# Fitting a Helical Minibinder to a DUF2059 Protein

A lone tryptophan marked one end of the binding site on the target, a DUF2059 domain-containing protein from Flavobacterium. A 75-residue minibinder lay along this site with two helices. All structures and binding effects described here were computed predictions, not experimental findings.

Target sequence: MKKLFIAVAFMFVAQVSMAQTATTKAADPAFKKEVLRLLELSGTNAQYEALINPIIKSAPADKQADFKKEVTESLKGLTDKIAEIYMQEFTPEDVKTMIKYYESPVGKKAASKAGVLLEKGQAAGMEWGQSLQGIMMKYSGE

Starting binder: SFASLFMAVVLSVAHAGEMAIVNEEIRETERRVRRKRREGDEEGLEEAEEFLRLLRRVARLPNRIHRIFIRLILQ

The two are predicted to dock like this:
Amino acid sequence: MKKLFIAVAFMFVAQVSMAQTATTKAADPAFKKEVLRLLELSGTNAQYEALINPIIKSAPADKQADFKKEVTESLKGLTDKIAEIYMQEFTPEDVKTMIKYYESPVGKKAASKAGVLLEKGQAAGMEWGQSLQGIMMKYSGE
Amino acid sequence: SFASLFMAVVLSVAHAGEMAIVNEEIRETERRVRRKRREGDEEGLEEAEEFLRLLRRVARLPNRIHRIFIRLILQ
């Protein structure tokens, strides 16, 4: 389980990084700043915590603080790459609309649940993975 | 790959939860629009209708980004 969870986290980062290489040419610093604000308002930091906590906990206790520092620093790069995907896929008006939503009381409630929703997704994926392993064993062979 | 399918499940469950929150607020706001109309509260009606338009537009945007991330993961 730990190895699968760590491999999935690396897969996610690699997939997002590859997407950024294709389409980063239309930079607009003001628009990027708005997108970064949207990502913060929508609960991205809580989602990062849900993603990295099991990875940090897998390290020796006396190295966890240094490991967390390096992972947290690398997440700044991931955030920039996600922002560039948003800039490709949304107009400035779309981003302003989403910001207005997350500034509302219901949007703040939704953002506050972003980490828990990711954790529930991880739990569901683990349950499905165990079921899939059983199915694969039943049909193992050619 | 199996890792890609696992991540797709993770993201899909999280997305469904977010959409459930937005869709419930749309239903609540639709009820509020009907109530304000019955009451003759023109200022409250305008405010509720504006918020409903915002929610409906927002509901479409996360679906689009979700599909993009799923496509990137599964290629």

On binder helix 1, F2, L5 and V9 gathered around that tryptophan, target W128, while binder E18 hydrogen-bonded to target Y102. Helix 2 ran across target Y101, M98, F90 and Y86. Each candidate was made from the baseline, the best design so far, and compared with it.

## Where the helices met the target's aromatic face

The first candidate was E25->V + I65->E, and the predicted verdict was a severely impaired binder. E25 on helix 1 had rested against target V106, and I65 on helix 2 against target Y86 and F90. The variant could not be placed reliably. Burying a carboxylate between aromatic rings was a plausible cause, although E25->V may have contributed.

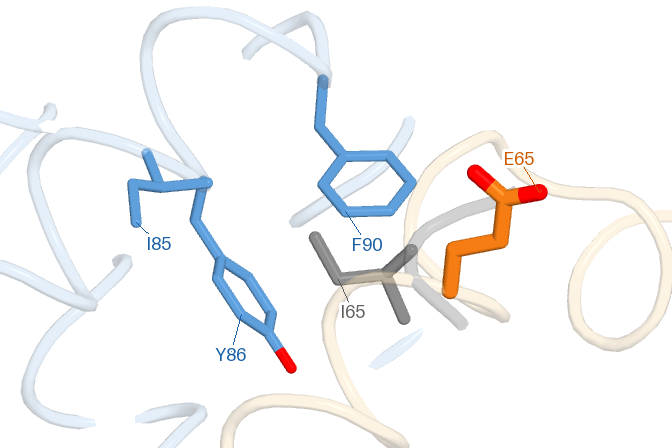
I65->E laid onto the earlier pose, with the old side chain gray, the new one orange, and target I85, Y86 and F90 blue. These views use one predicted model apiece and draw its polar contacts as dashes; the text follows the consensus of the predictions, so the two can differ.

Predicted binding for S1->I + L54->E seemed weaker than the baseline's. S1, at the binder's tip, had grazed target M11, while L54 on helix 2 had leaned on target T97 and K100. A glutamate might in principle pair with that lysine, but no dependable pose emerged, so the cause of the loss stayed open.

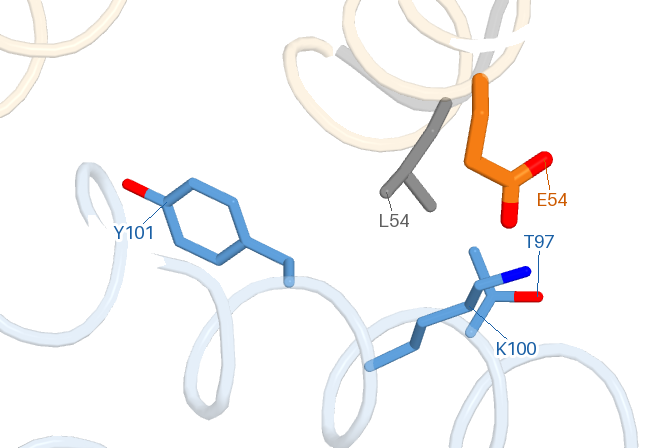
L54->E beside target T97, K100 and Y101.

With V22->L + I65->V, modelled binding went up. L22 on helix 1 kept the contact with target Y101, and V65 kept those with target Y86 and F90. One side chain grew and the other shrank, but both stayed hydrophobic, suggesting a better fit to the same rings. Neither could be credited alone, and both entered the baseline.

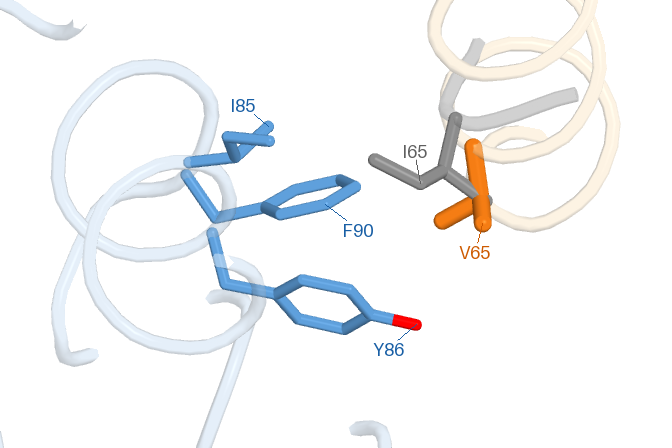
I65->V beside target I85, Y86 and F90.

The computed call for A3->V + F69->Q was that binding fell. Position 3 on helix 1 had no lasting contact in either form. F69 on helix 2 had touched target I82, whereas glutamine found no partner, so losing a large nonpolar surface was the likelier explanation.

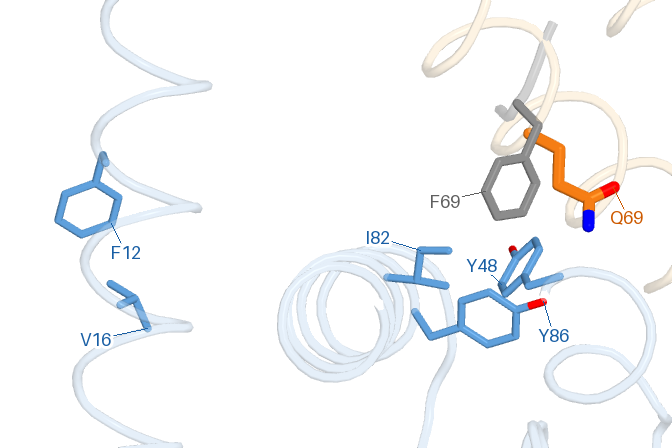
F69->Q among target F12, V16, Y48, I82 and Y86.

## Helix 1 beside target G121

For V10->L + E25->M, the predicted verdict was a greatly impaired binder. V10 had nestled against target L118, G121 and Q122, and E25 against target V106, but the variant had no trustworthy pose. Glycine lets helices approach closely, so leucine may have been too long. However, this was also another large loss that involved replacing E25.

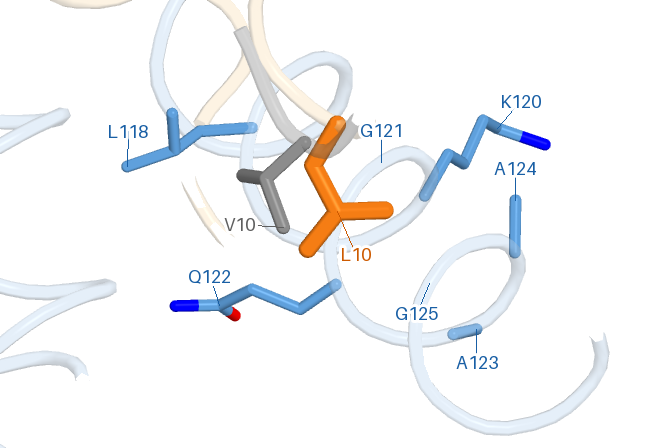
V10->L laid onto the earlier pose, with target L118 and K120 through G125.

Modelled binding for A3->P + V10->N appeared lower than the baseline's. Position 3 still made no stable contact, and N10 retained target Q122 while losing L118 and G121. A polar amide probably suited this close nonpolar patch poorly, though proline could also have disturbed the start of the helix.

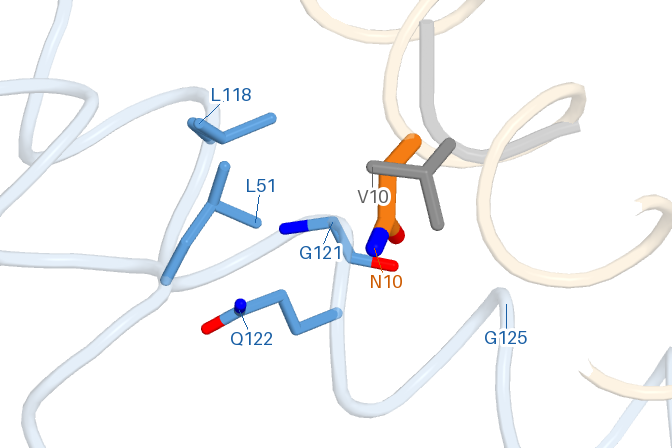
V10->N among target L51, L118, G121, Q122 and G125.

## The edges of the interface

With S1->E + L72->I, predicted binding stayed about where it was. Position 1 remained free of the target. Near the end of helix 2, L72 had brushed target I85, whereas I72 met target Q15 and A19. These new contacts brought no clear advantage, and the mutations were not kept.

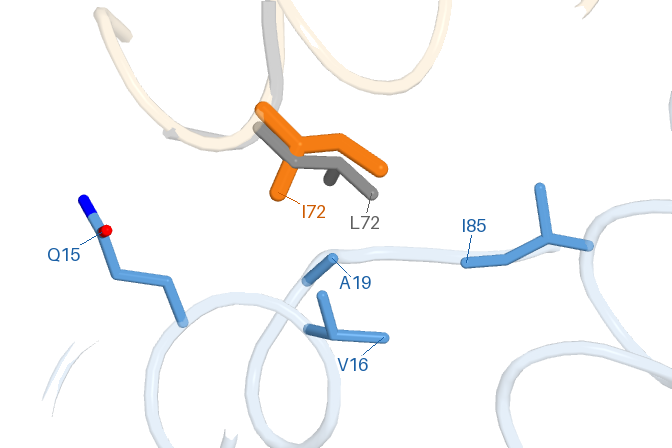
L72->I near target Q15, V16, A19 and I85.

The call for F51->Y + L54->N was a rise in predicted binding, and both helix 2 mutations joined the baseline. F51 had lain against target S104, while Y51 only skimmed target V106; N54 gave up leucine's contacts with target T97 and K100. These local losses did not explain the gain. More polar side chains may have suited an exposed edge, or the binder may have settled differently, since its distant F2 gained target L4 and W128, and its A3 gained target V8.

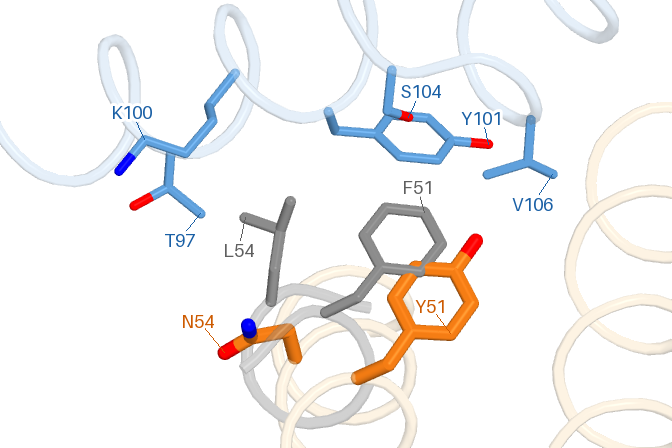
F51->Y + L54->N near target T97, K100, Y101, S104 and V106.

R57->E received a predicted verdict of a roughly equivalent binder. R57 on helix 2 had hydrogen-bonded to target T97, and glutamate made no persistent contact. The bond apparently mattered little, as often happens where water competes for polar groups. The baseline kept arginine.

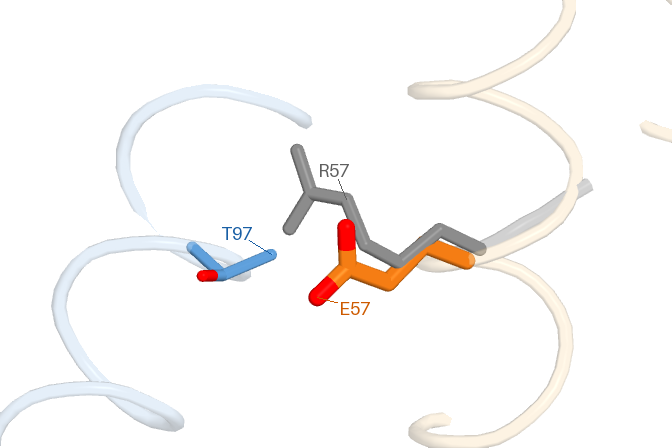
R57->E beside target T97.

Computed binding for S4->W + M7->A looked weaker than the baseline's. On helix 1, S4 had lightly touched target M11 and Q15, and W4 settled against M11. A7, however, lost methionine's hold on target V8 and F12, and binder L5 parted from target W128. Gains farther along the helix, including binder A14 against target A114, seemingly did not repay the lost hydrophobic packing.

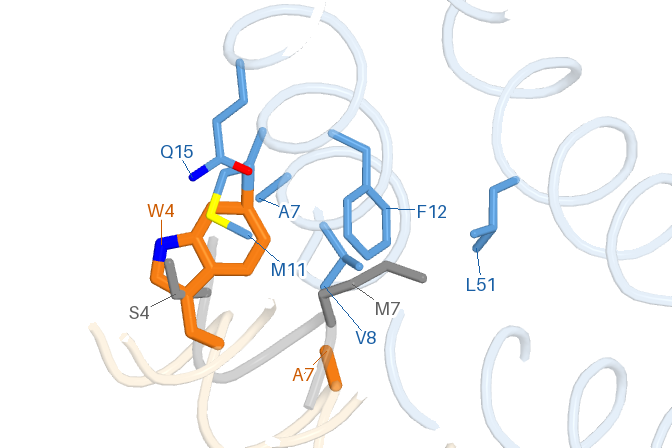
S4->W + M7->A among target A7, V8, M11, F12, Q15 and L51.

## The central stretch from target F90 to Y102

With L61->I, predicted binding went down. L61 on helix 2 had spanned target F90, D94, T97 and M98, but isoleucine reached only T97 and M98. The residues are isomers, so shape was the likely issue: leucine branches farther from the backbone and carries its bulk farther out.

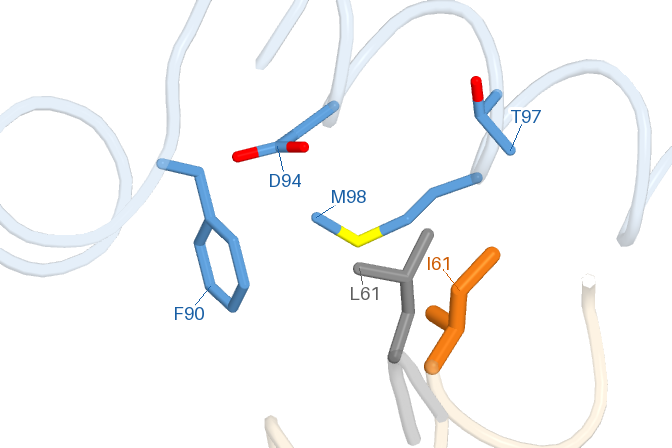
L61->I beside target F90, D94, T97 and M98.

The modelled call for E18->R was a steep drop in binding. E18 on helix 1 had hydrogen-bonded to target Y102, while arginine bonded to target Q47 instead. This single mutation suggested that a carboxylate accepting the tyrosine's hydroxyl was valuable, or that a long, positive side chain fitted badly here.

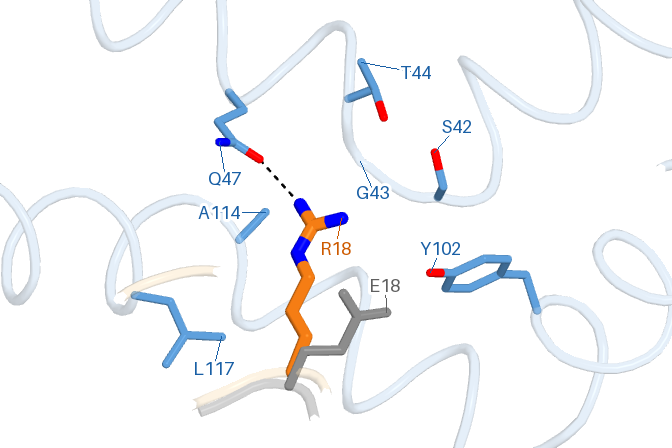
E18->R with nearby target residues, including Q47, Y102, A114 and L117.

For V13->S + R64->F, the predicted verdict was an impaired binder. Serine on helix 1 loosened valine's contact with target G121. R64 on helix 2 had touched target F90, hydrogen-bonded to the backbone of target E89 and formed a salt bridge with target D94. F64 instead lay among target Y86, F90 and M98. Nonpolar contact may not have replaced those polar bonds, although serine could have shared the blame.

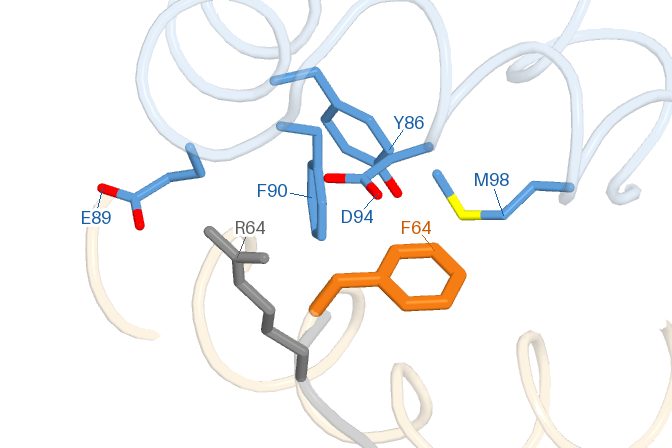
R64->F among target Y86, E89, F90, D94 and M98.

Predicted binding for L61->F + I73->K seemed far below the baseline's. F61 kept target F90, D94 and M98 but lost T97, while K73, at the end of helix 2, lost isoleucine's contact with target F12. Binder F2 and F6 also slipped off target L4. A bulky ring may have shifted the binder, or a charge may have been unwelcome near target F12.

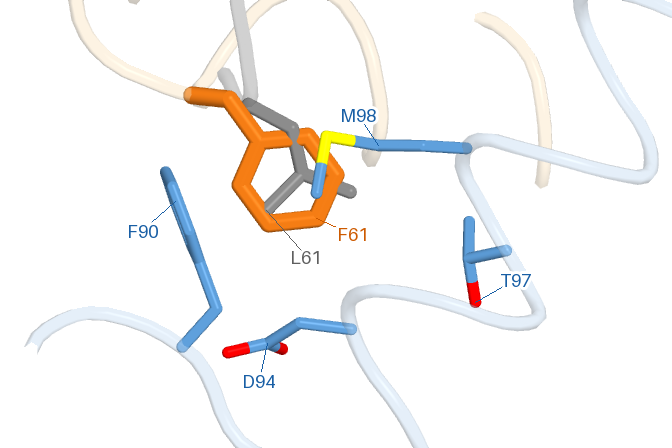
L61->F beside target F90, D94, T97 and M98.

With P62->L, modelled binding went up sharply. Proline, inside helix 2, had made no sustained contact, whereas leucine reached target Y102; binder M7 also gained target M11. Proline lacks the backbone hydrogen that a helix uses for bonding, so leucine probably both steadied the helix and covered aromatic surface. The mutation entered the baseline.

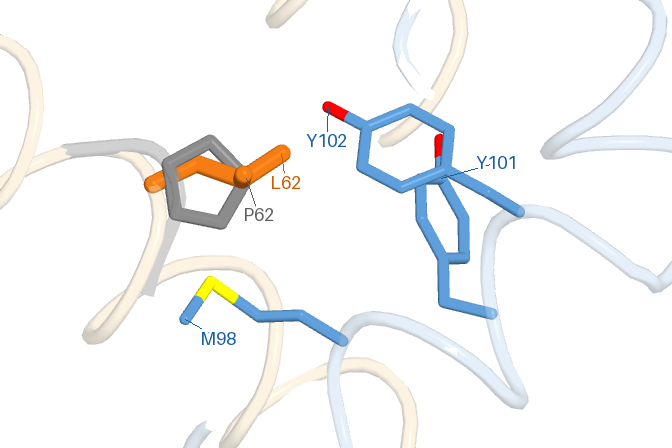
P62->L beside target M98, Y101 and Y102.

## The flanks at target G121 and E89

The call for V13->I was essentially flat predicted binding. Both side chains sat against target G121 from helix 1, and the extra carbon found no new partner. Valine stayed in the baseline.

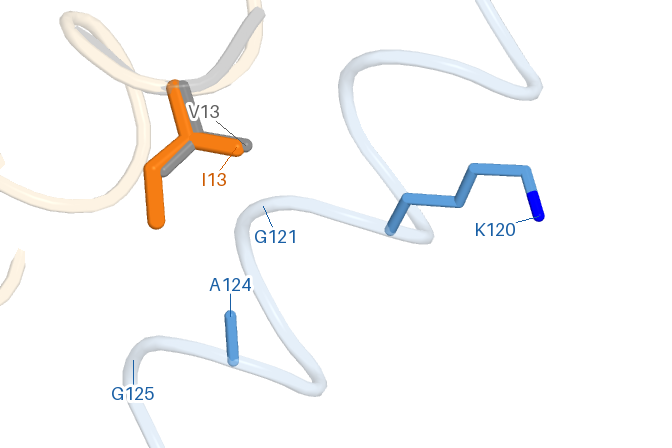
V13->I near target K120, G121, A124 and G125.

A3->M + I68->R was predicted to give a comparable binder. M3 added target L4 and A7 to alanine's contacts with target V8 and M11. On helix 2, I68 had touched target E89 and F90; R68 met target I85, hydrogen-bonded to Q88 and formed a salt bridge with E89. Losses elsewhere, including binder L62 against target Y102, may have cancelled these gains. Neither mutation was retained.

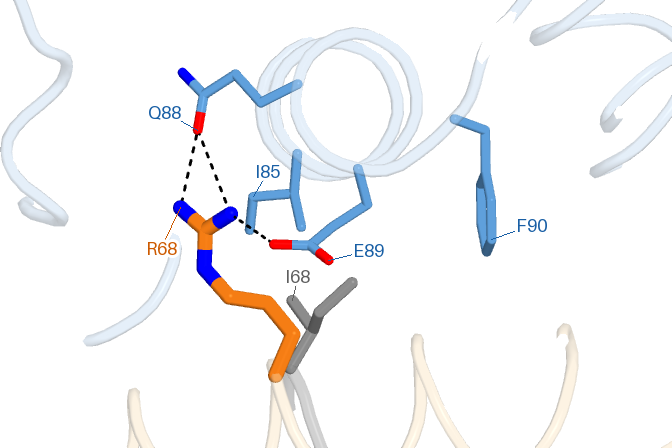
I68->R beside target I85, Q88, E89 and F90.

Computed binding for V13->T seemed level with the baseline's. Threonine kept target G121 and added target A124. Its branched shape resembles valine's, which probably explained why the hydroxyl was tolerated. The baseline was unchanged.

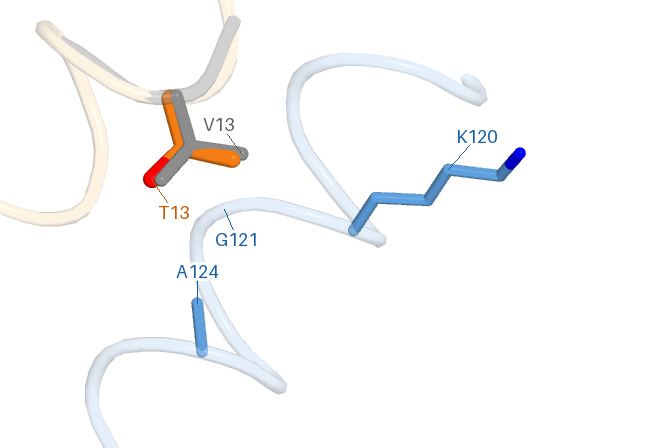
V13->T near target K120, G121 and A124.

## The interface as a whole

The best design carried V22->L + F51->Y + L54->N + P62->L + I65->V and was predicted to bind far better than the starting binder.

Final binder: SFASLFMAVVLSVAHAGEMAILNEEIRETERRVRRKRREGDEEGLEEAEEYLRNLRRVARLLNRVHRIFIRLILQ

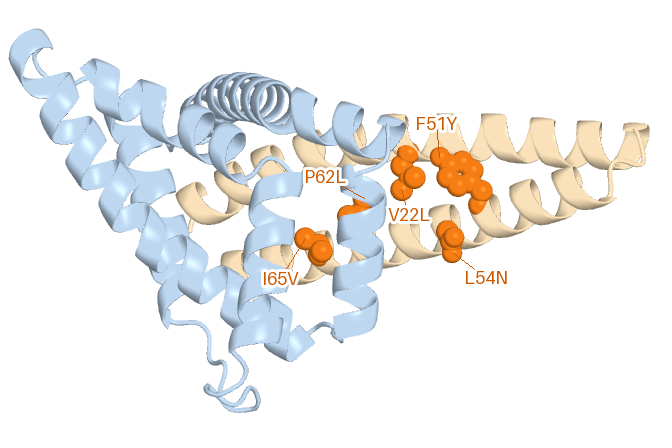
The final complex, with the target pale blue, the binder pale orange and the side chains that differ from the start as orange spheres.

The predictions favored two closely fitted, largely hydrophobic helices. On helix 1, F2 and L5 covered target W128, F6 and M7 met target V8, and L22 met target Y101. Beside target G121, valine was preferred at binder position 10, while position 13 accepted valine, isoleucine or threonine. On helix 2, the clearest preferences were leucine at 61, against target F90 and M98, and leucine over proline at 62, against target Y102. Nonpolar V65, F69 and I73 extended that face.

Among the binder's polar residues, the predictions most clearly favored E18, bonded to target Y102. Support for keeping E25 and R64, and for the more polar Y51 and N54 at the edge, came only from paired mutations.

The predictions argued directly against arginine at 18, isoleucine at 61 and proline at 62. Less certainly, because other mutations came with them, they argued against charges at 54, 65 or 73, a ring at 61, leucine or asparagine at 10, and removing the hydrophobic bulk at 7 or 69.